Q: A tryptophan on a strand, with a proline right beside it, marks this site. What protein does it belong to, and what are the starting sequences?

A: It belongs to a Single Cache domain-containing protein from Janthinobacterium, and the binder is a helical minibinder of 92 residues. All structures and outcomes here are computed, not measured: each effect comes from comparing predicted interfaces.

Target: MRAVTWALALWLALLGGAAHGAGRGSAAEAQAMVGKAVLYLQQHGRQKALEEFNRPQGQFRDRDLYLAVFDLQGNGLAHLNPRLVGKATGDIRDADGKAIFQAQRALALEKGRGWVDYKWPNPQSGKVEQKSTWLEKSGDLIIMCGIYQ

Starting binder: SLEKLILKAITSFYLTVIVNPDISDDKVTKKGKEVLKAARKYKKEGGSEKSRKKLIKLLSELIKIFKKIVDDDNKIQPELLELLKIVKKALE

Structure prediction before any mutation:
Amino acid sequence: MRAVTWALALWLALLGGAAHGAGRGSAAEAQAMVGKAVLYLQQHGRQKALEEFNRPQGQFRDRDLYLAVFDLQGNGLAHLNPRLVGKATGDIRDADGKAIFQAQRALALEKGRGWVDYKWPNPQSGKVEQKSTWLEKSGDLIIMCGIYQ
Amino acid sequence: SLEKLILKAITSFYLTVIVNPDISDDKVTKKGKEVLKAARKYKKEGGSEKSRKKLIKLLSELIKIFKKIVDDDNKIQPELLELLKIVKKALE
């Protein structure tokens, strides 16, 4: 019993083990990615923008930078995993119990833009890490891009 | 507390599964959500015997489902399966 409890604690203590390397986006790059996405949405309309946001090798994927787009109800419209698109994911909590979408929605409605921090899997490391996500509200959409610390 | 550690581990498993494009099996996601809800209840109830037994049952079902996926696809990290097994042992 105690040995298994310590093994579990050790596995959990490895959360956020960031790898050194050239694959990480910066805060400025995440903000630029969101700004580019807002312009693209304005120029091309919702359907074409969402198609491009979801393109696996498109202009909105760069190293560990990718877009997440939700409506105000918490429905996922763009995401790294296409199986999350079209699903209500607004009740997801991170490993520390943080209600991720509720925090993102509150910030979007109150200030229109800003940073939200939470724990999230890094697609390059395969591990849950500390993520800081820049978001901007554009109409009824919340457009987001995060960085892994 | 043990309940908090178990919930964190199960949450971490679930998040890793739902973002992984190589895991397309809806059974894993659906059962994983059921296990996550049971883990929340287990923590809320302070580790009650009833919630512990329900969590063990659902976790056993998830392990069987996920083991088949790991066995059939070498791209899927076996460490996630070992995490689930460690969690189950801690509950027992």
């Amino acid at each position: 019993m105690r040995a298994v409890t310590w093994a579990l604690a050790l596995w959990l203590a490895l959360l956020g083990g960031a790898a050194h390397g050239a694959g990480r986006g910066s805060a400025a790059e995440a903000q630029a990615m969101v700004g580019k996405a807002v312009l693209y949405l304005q120029q091309h309309g919702r359907q074409k923008a969402l198609e491009e946001f979801n393109r696996p090798q498109g202009q909105f994927r760069d190293r560990d930078l990718y877009l997440a787009v939700f409506d105000l109800q918490g429905n996922g419209l763009a995401h790294l995993n296409p199986r999350l698109v079209g699903k209500a994911t607004g009740d997801i909590r991170d490993a520390d119990g943080k209600a991720i979408f509720q925090a993102q929605r509150a910030l979007a409605l109150e200030k229109g833009r800003g940073w939200v921090d939470y724990k999230w899997p890094n697609p390059q490391s395969g591990k849950v890490e500390q993520k800081s996500t820049w978001l901007e509200k554009s109409g009824d959409l919340i457009i987001m891009c995060g960085i892994y610390q | 507390s043990l309940e908090k550690l178990i919930l964190k581990a199960i949450t971490s498993f679930y998040l890793t599964v739902i973002v992984n494009p190589d895991i397309s099996d809806d059974k894993v996601t659906k059962k994983g959500k059921e296990v996550l809800k049971a883990a929340r209840k287990y923590k809320k109830e302070g580790g009650s015997e009833k919630s512990r037994k329900k969590l063990i049952k659902l976790l056993s079902e998830l392990i069987k489902i996920f083991k088949k996926i790991v066995d059939d696809d070498n791209k899927i990290q076996p460490e996630l399966l070992e995490l689930l097994k460690i969690v189950k042992k801690a509950l027992e």

Each mutant is built on and compared with the best design so far, called the reference.

Q: I6->M alters the binder's first helix, where I6 grazes the target's L8. Is the mutant a weaker or stronger partner?

A: Apparently neither, by prediction. M6 rests more fully against the target's L8, but the binder's K8 loses contact with the target's L12. The gain and loss may cancel. The reference keeps I6.

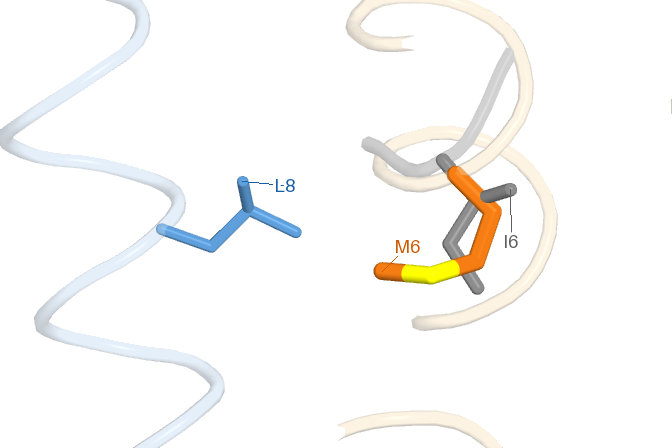
I6->M beside the target's L8, with the old side chain gray, the new one orange and target residues blue. Here and below, any dashes link polar atoms that lie close in one sampled model; only those that persist from model to model count as bonds in the text.

Q: T16, in the same helix, only brushes the target's P121, G126 and V128. True or false: T16->I costs some binding.

A: False; it is predicted to gain binding. I16 settles against the target's P121 and V128. Isoleucine keeps threonine's branched shape but has no hydroxyl, which probably suits these nonpolar neighbors. This mutant becomes the reference.

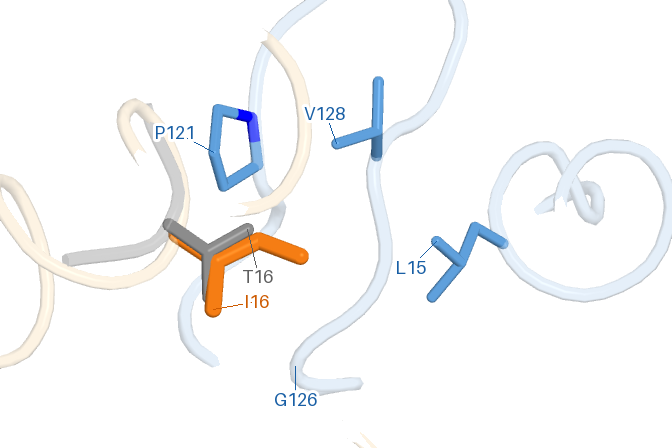
T16->I with the target's L15, P121, G126 and V128.

Q: The binder's V17, in helix 1, has no lasting target contact, while E79, in helix 4, lies against the target's W11. Do V17->P and E79->I together make a weaker binder?

A: Yes, a far weaker one by prediction, with no reliable placement on the target. Proline lacks the backbone hydrogen a helix needs and may distort helix 1, though the two effects cannot be separated. Neither substitution is kept.

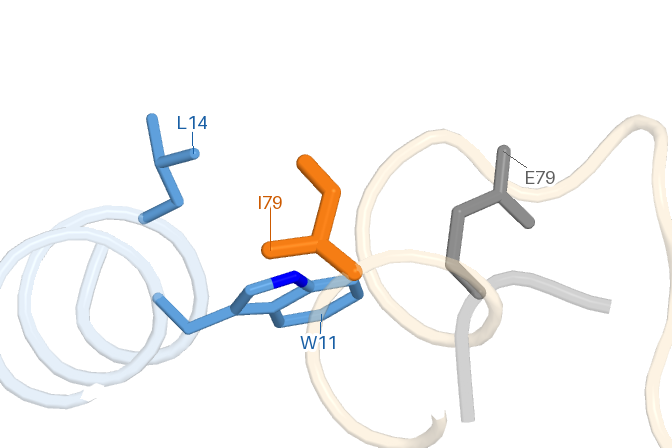
E79->I, laid onto the earlier design's pose, with the target's W11 and L14.

Q: D26, in the binder's second helix, lightly contacts the target's R83 in this reference. Classify D26->F as affinity-enhancing, affinity-reducing or neutral.

A: Affinity-reducing, as modelled. F26 finds no consistent contact with the target. Aspartate forms a salt bridge with R83 in the starting design, so losing that charge attraction is a likely cause. D26 stays.

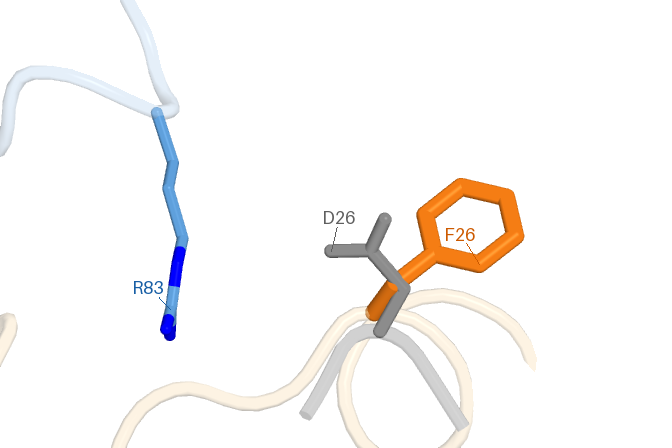
D26->F near the target's R83.

Q: The binder's L15, in helix 1, nestles against the target's D94, W120 and P121, while K33, in helix 2, makes no regular contact. Is a mutant with L15->F and K33->R weaker or stronger?

A: Much weaker, it appears: the prediction cannot place it with confidence. A rigid ring may not fit where leucine does, although K33->R could contribute. The reference is unchanged.

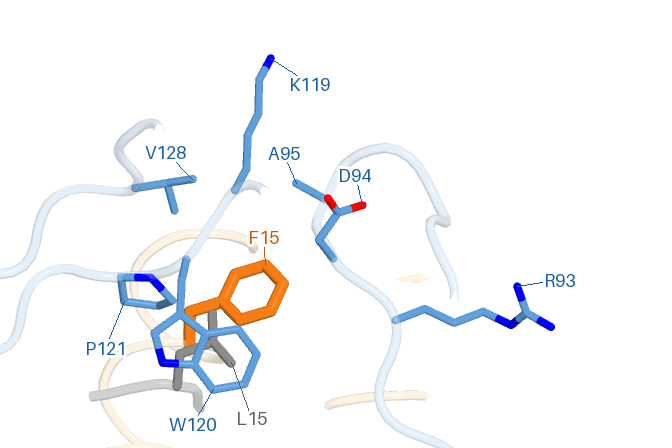
L15->F among the target's R93, D94, A95, K119, W120, P121 and V128.

Q: Now L15->F comes with R40->I, in helix 2, where the binder's R40 skims the target's D91 and R93. True or false: this pair costs binding.

A: True, with a large predicted loss and no dependable binding geometry. Suspicion falls on the phenylalanine shared with the previous mutant, though neither isolates it. The pair is dropped.

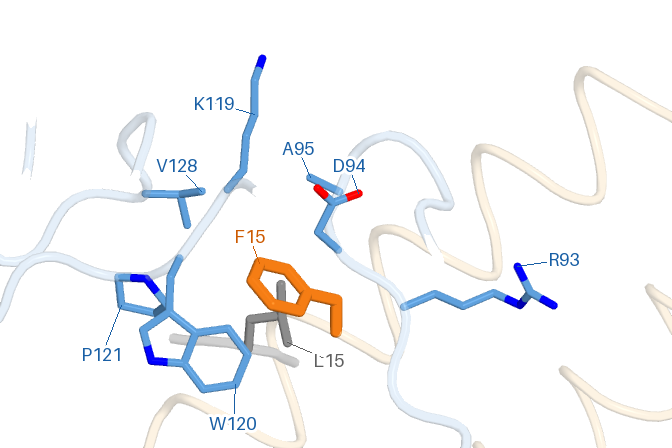
L15->F, from the mutant also carrying R40->I, with the target's D94, W120, P121 and their neighbors.

Q: The binder's I16 sits against the target's P121 and V128, and its loop residue D25 grazes the target's R83. Would I16->W with D25->F weaken binding?

A: Yes, severely, according to the prediction, which settles on no trustworthy arrangement. Tryptophan may overfill a space that suits isoleucine, and D25->F removes a negative charge near an arginine. Either could be responsible, and neither is kept.

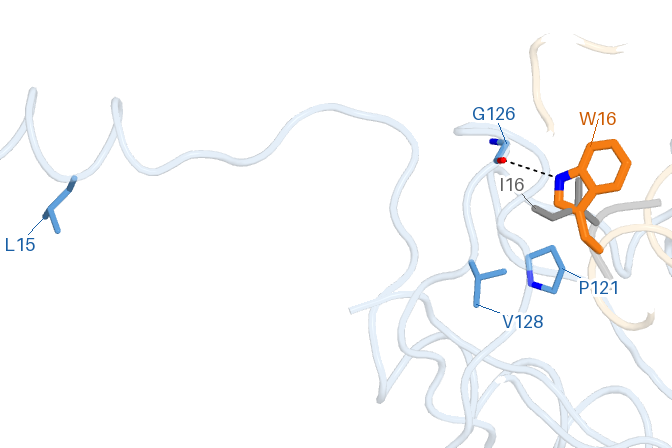
I16->W with the target's L15, P121, G126 and V128.

Q: V19, at the end of the binder's first helix, leans on the target's W120 and P121. How would you classify V19->N?

A: As affinity-reducing, by prediction. N19 keeps those contacts and adds a hydrogen bond to W120. In helix 4, the binder's E82 gains contact with the target's W11 while L83 loses it. The new hydrogen bond probably fails to repay the cost of taking a polar amide out of water and into a nonpolar patch. V19 stays.

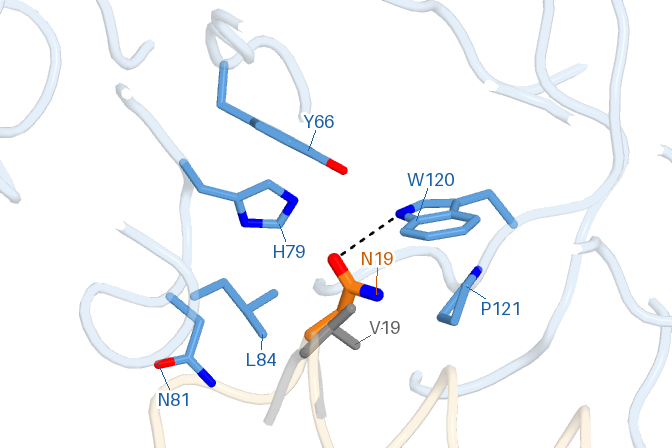
V19->N with the target's Y66, H79, N81, L84, W120 and P121.

Q: Take L15->M with I18->Y. The binder's L15 meets the target's D94, W120 and P121, and I18, a turn along, makes a backbone hydrogen bond to the target's N81. Weaker or stronger?

A: Far weaker, it appears, with no credible predicted complex. Methionine lacks leucine's branch and tyrosine adds bulk, so either might spoil the fit. Both are discarded.

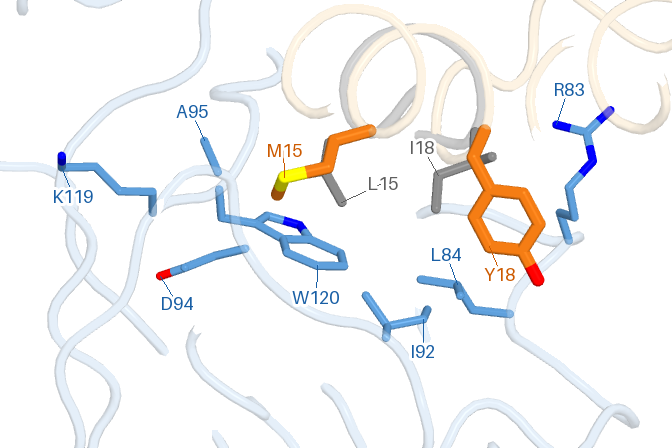
L15->M and I18->Y with the target's R83, L84, I92, D94, A95, K119 and W120.

Q: The binder's S12, in helix 1, just reaches the target's L15, A95 and V128, and E79 lies against the target's W11. True or false: S12->E with E79->S costs binding.

A: False; predicted binding improves. E12 lies along the target's A95 and V128, S79 still meets W11, and the binder's S24 gains a hydrogen bond to the target's R83. Glutamate's longer carbon stem may fill space that serine leaves empty, but the credit cannot be divided. Both substitutions enter the reference.

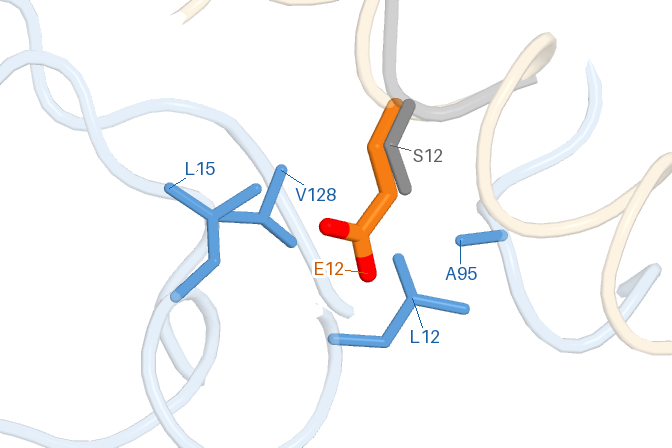
S12->E with the target's L12, L15, A95 and V128.

Q: Does L15->Y alone, replacing the binder's leucine against the target's D94, W120 and P121, give a weaker binder?

A: Yes, much weaker in the prediction, and its position on the target becomes uncertain. This time the loss belongs to position 15 alone. The recess there seems to favor leucine's compact, branched shape, which would also fit the phenylalanine and methionine results. L15 stays.

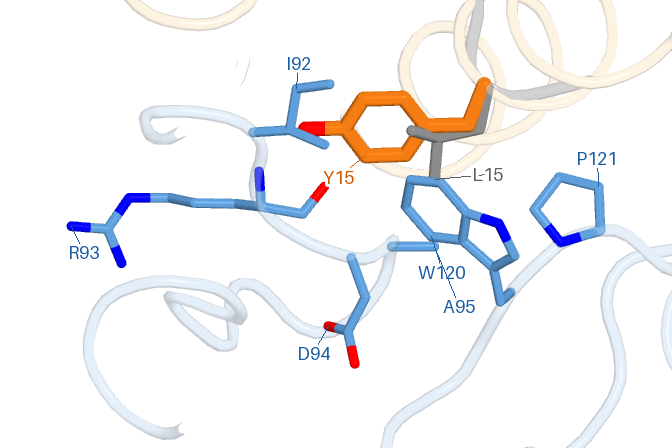
L15->Y, laid onto the earlier design's pose, with the target's I92, R93, D94, A95, W120 and P121.

Q: The binder's I6 grazes the target's L8, and I18 bonds through its backbone to the target's N81. Classify the mutant with I6->F and I18->F.

A: Affinity-reducing, as computed. F6 rests on the target's L8, and F18 lies against its R83, L84 and I92. Both F18 and the binder's V17 make backbone hydrogen bonds to R83. However, the binder's P21 loses contact with N81, and S24 loses its hydrogen bonds to N81 and R83. The ring at 18 may displace that binder loop, though it is not tested alone. Neither substitution is kept.

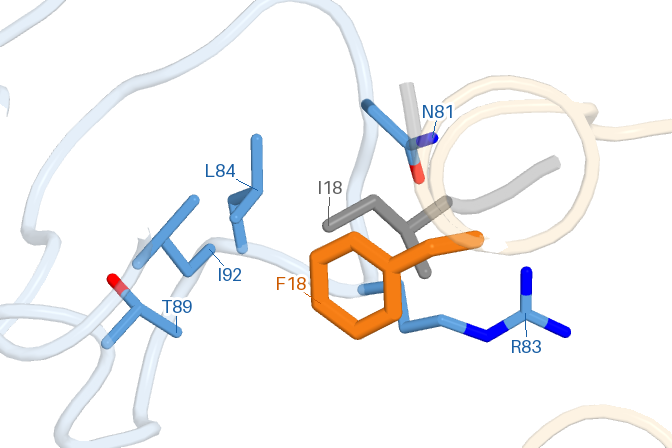
I18->F with the target's N81, R83, L84, T89 and I92.

Q: L15->M, at the contact with the target's D94, W120 and P121, now joins E92->R, at the binder's last residue, which has no stable target contact. Is this a weaker or stronger partner?

A: Far weaker, it appears, and the predicted placement is unreliable. With E92 off the interface, methionine is the likelier cause, suggesting that similar size and greasiness cannot replace leucine's shape. An effect of the charge reversal is not excluded. The reference stands.

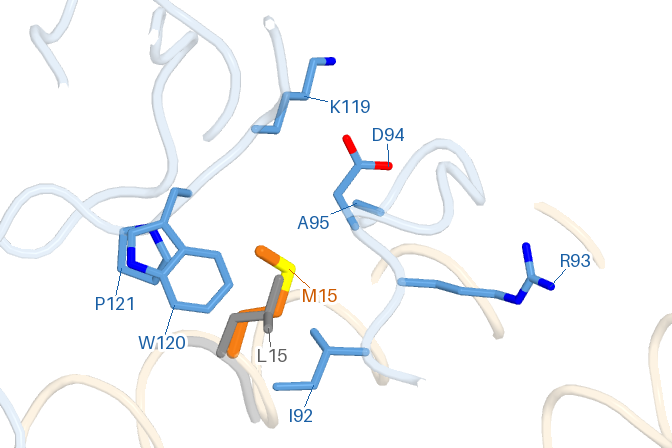
L15->M with the target's I92, R93, D94, A95, K119, W120 and P121.

Q: N20, in the loop after the binder's first helix, brushes the target's N81 and P123. True or false: N20->L costs binding.

A: False; the prediction shows a gain. L20 tucks against the target's P121, P123 and G126. Proline rings offer a nonpolar surface, so leucine probably extends the hydrophobic patch formed by the binder's I16 and V19. This is the new reference.

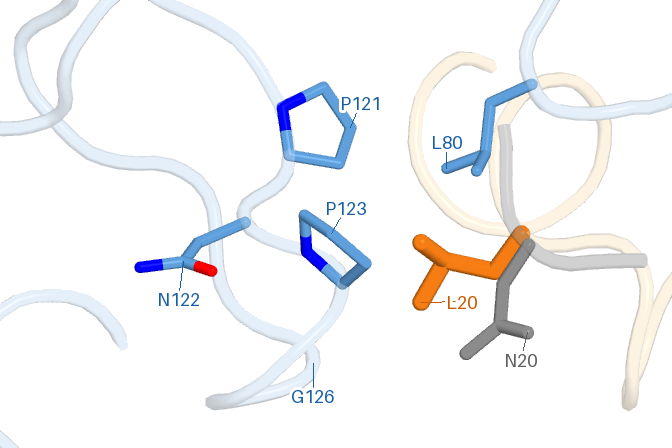
N20->L with the target's L80, P121, N122, P123 and G126.

Q: The binder's L80, in helix 4, has no persistent contact with the target. Does L80->D weaken binding?

A: Not weaker, just about equivalent by prediction. D80 also stays clear of the target, which may explain the tolerance, although the binder's I76 loses contact with the target's G126. The reference keeps L80.

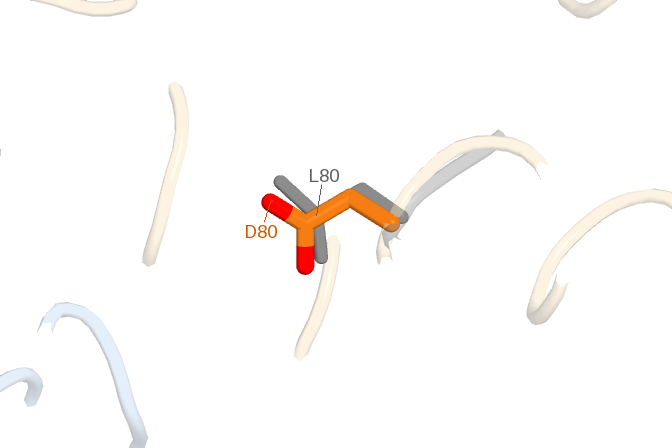
L80->D, with no target residue close enough to be drawn.

Q: V87, further along the binder's fourth helix, skims the target's L8. Which class does V87->I fall into?

A: Neutral, as modelled. I87 still only skims L8. The binder's K8 gains contact with the target's L12, while I86 loses contact with the target's W11. The extra carbon seems to add little at this edge, and V87 stays.

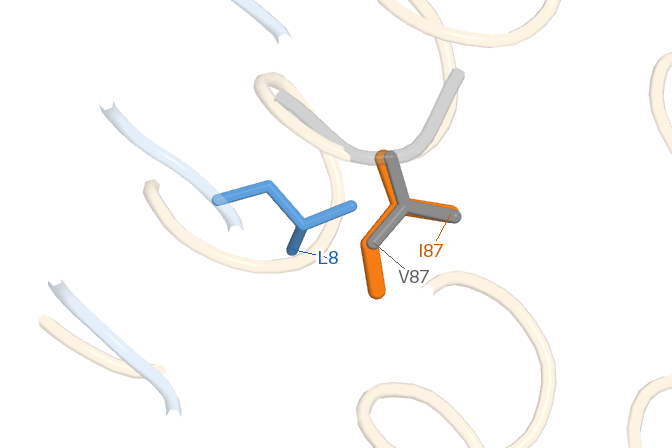
V87->I near the target's L8.

Q: The binder's L2, in helix 1, grazes the target's T5, and I86, in helix 4, rests on the target's L8 and W11. Do L2->K and I86->A make a weaker or stronger partner?

A: Apparently neither, in the prediction. K2 brushes the target's M1 and T5, and A86 only just reaches W11. The binder's L83 loses contact with W11, while K8 gains contact with the target's A95. Thinning these contacts at no evident cost suggests that the target's N-terminal helix is a secondary surface. Neither substitution is carried forward.

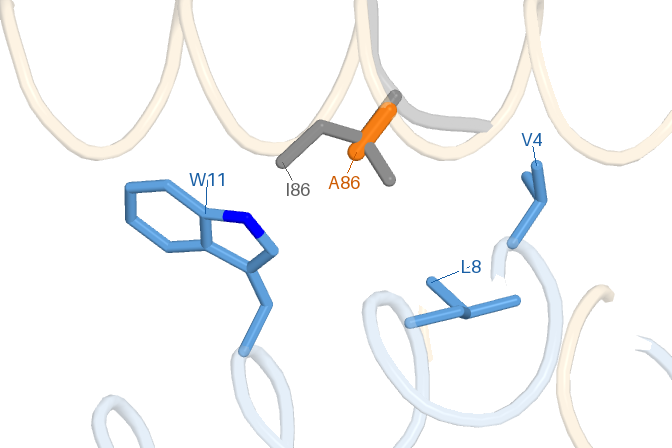
I86->A with the target's V4, L8 and W11.

Q: True or false: L15->W, replacing the binder's leucine against the target's D94, W120 and P121, costs binding.

A: True, and the predicted loss is large. W15 leaves those partners, lying against the target's I92 and hydrogen bonding to the backbone of R93. The binder's T11 loses contact with the target's A95, while K8 gains contact with L12. The ring seems unable to occupy leucine's place, and its new contacts do not compensate. L15 stays.

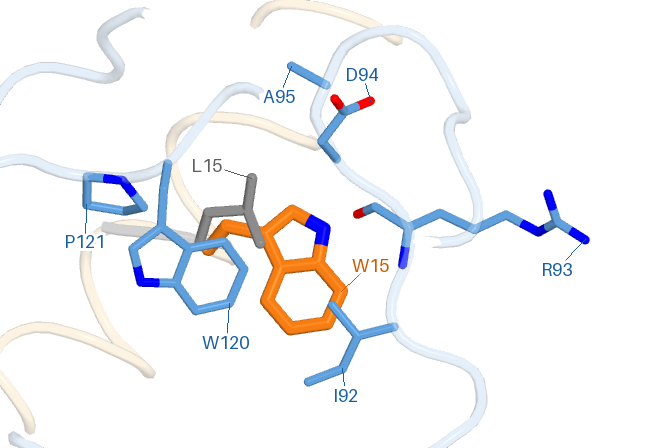
L15->W with the target's I92, R93, D94, A95, W120 and P121.

Q: Which design is best overall?

A: The one carrying S12->E, T16->I, N20->L and E79->S. It is predicted to bind far better than the starting design, and its modelled interface is confident.

Final binder: SLEKLILKAITEFYLIVIVLPDISDDKVTKKGKEVLKAARKYKKEGGSEKSRKKLIKLLSELIKIFKKIVDDDNKIQPSLLELLKIVKKALE

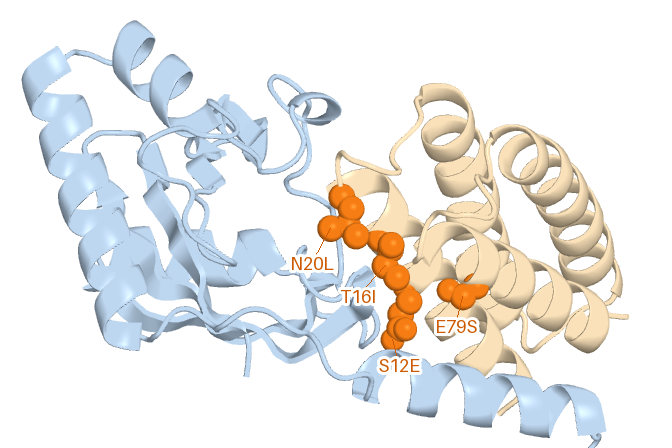
The whole final complex, with the target pale blue, the binder pale orange and side chains that differ from the start as orange spheres.

Q: What does this target want from a binder?

A: The predictions favor a close nonpolar fit around the target's W120 and P121. Leucine at binder position 15 is central: every mutant replacing it fares far worse. Around it, they favor isoleucine at 16 against the target's P121 and V128, valine at 19 against W120 and P121, and leucine at 20 against P121, P123 and G126. Glutamate at 12, along the target's A95 and V128, is favored in combination with serine at 79.

Polar contacts border this patch. In the final model, the binder's I18 backbone bonds to the target's N81, S24 bonds to N81 and R83, and D26 and K8 form salt bridges with the target's R83 and D96, respectively. Binder positions 2, 6, 80, 86 and 87 look more forgiving.

The predictions argue against aromatic rings at 15, a polar amide at 19 and replacing the aspartate at 26 with a nonpolar ring. From paired substitutions only, they also caution against methionine at 15, large rings at 16 or 18 and proline at 17. Added contacts tend not to help when they come at the expense of those already in place.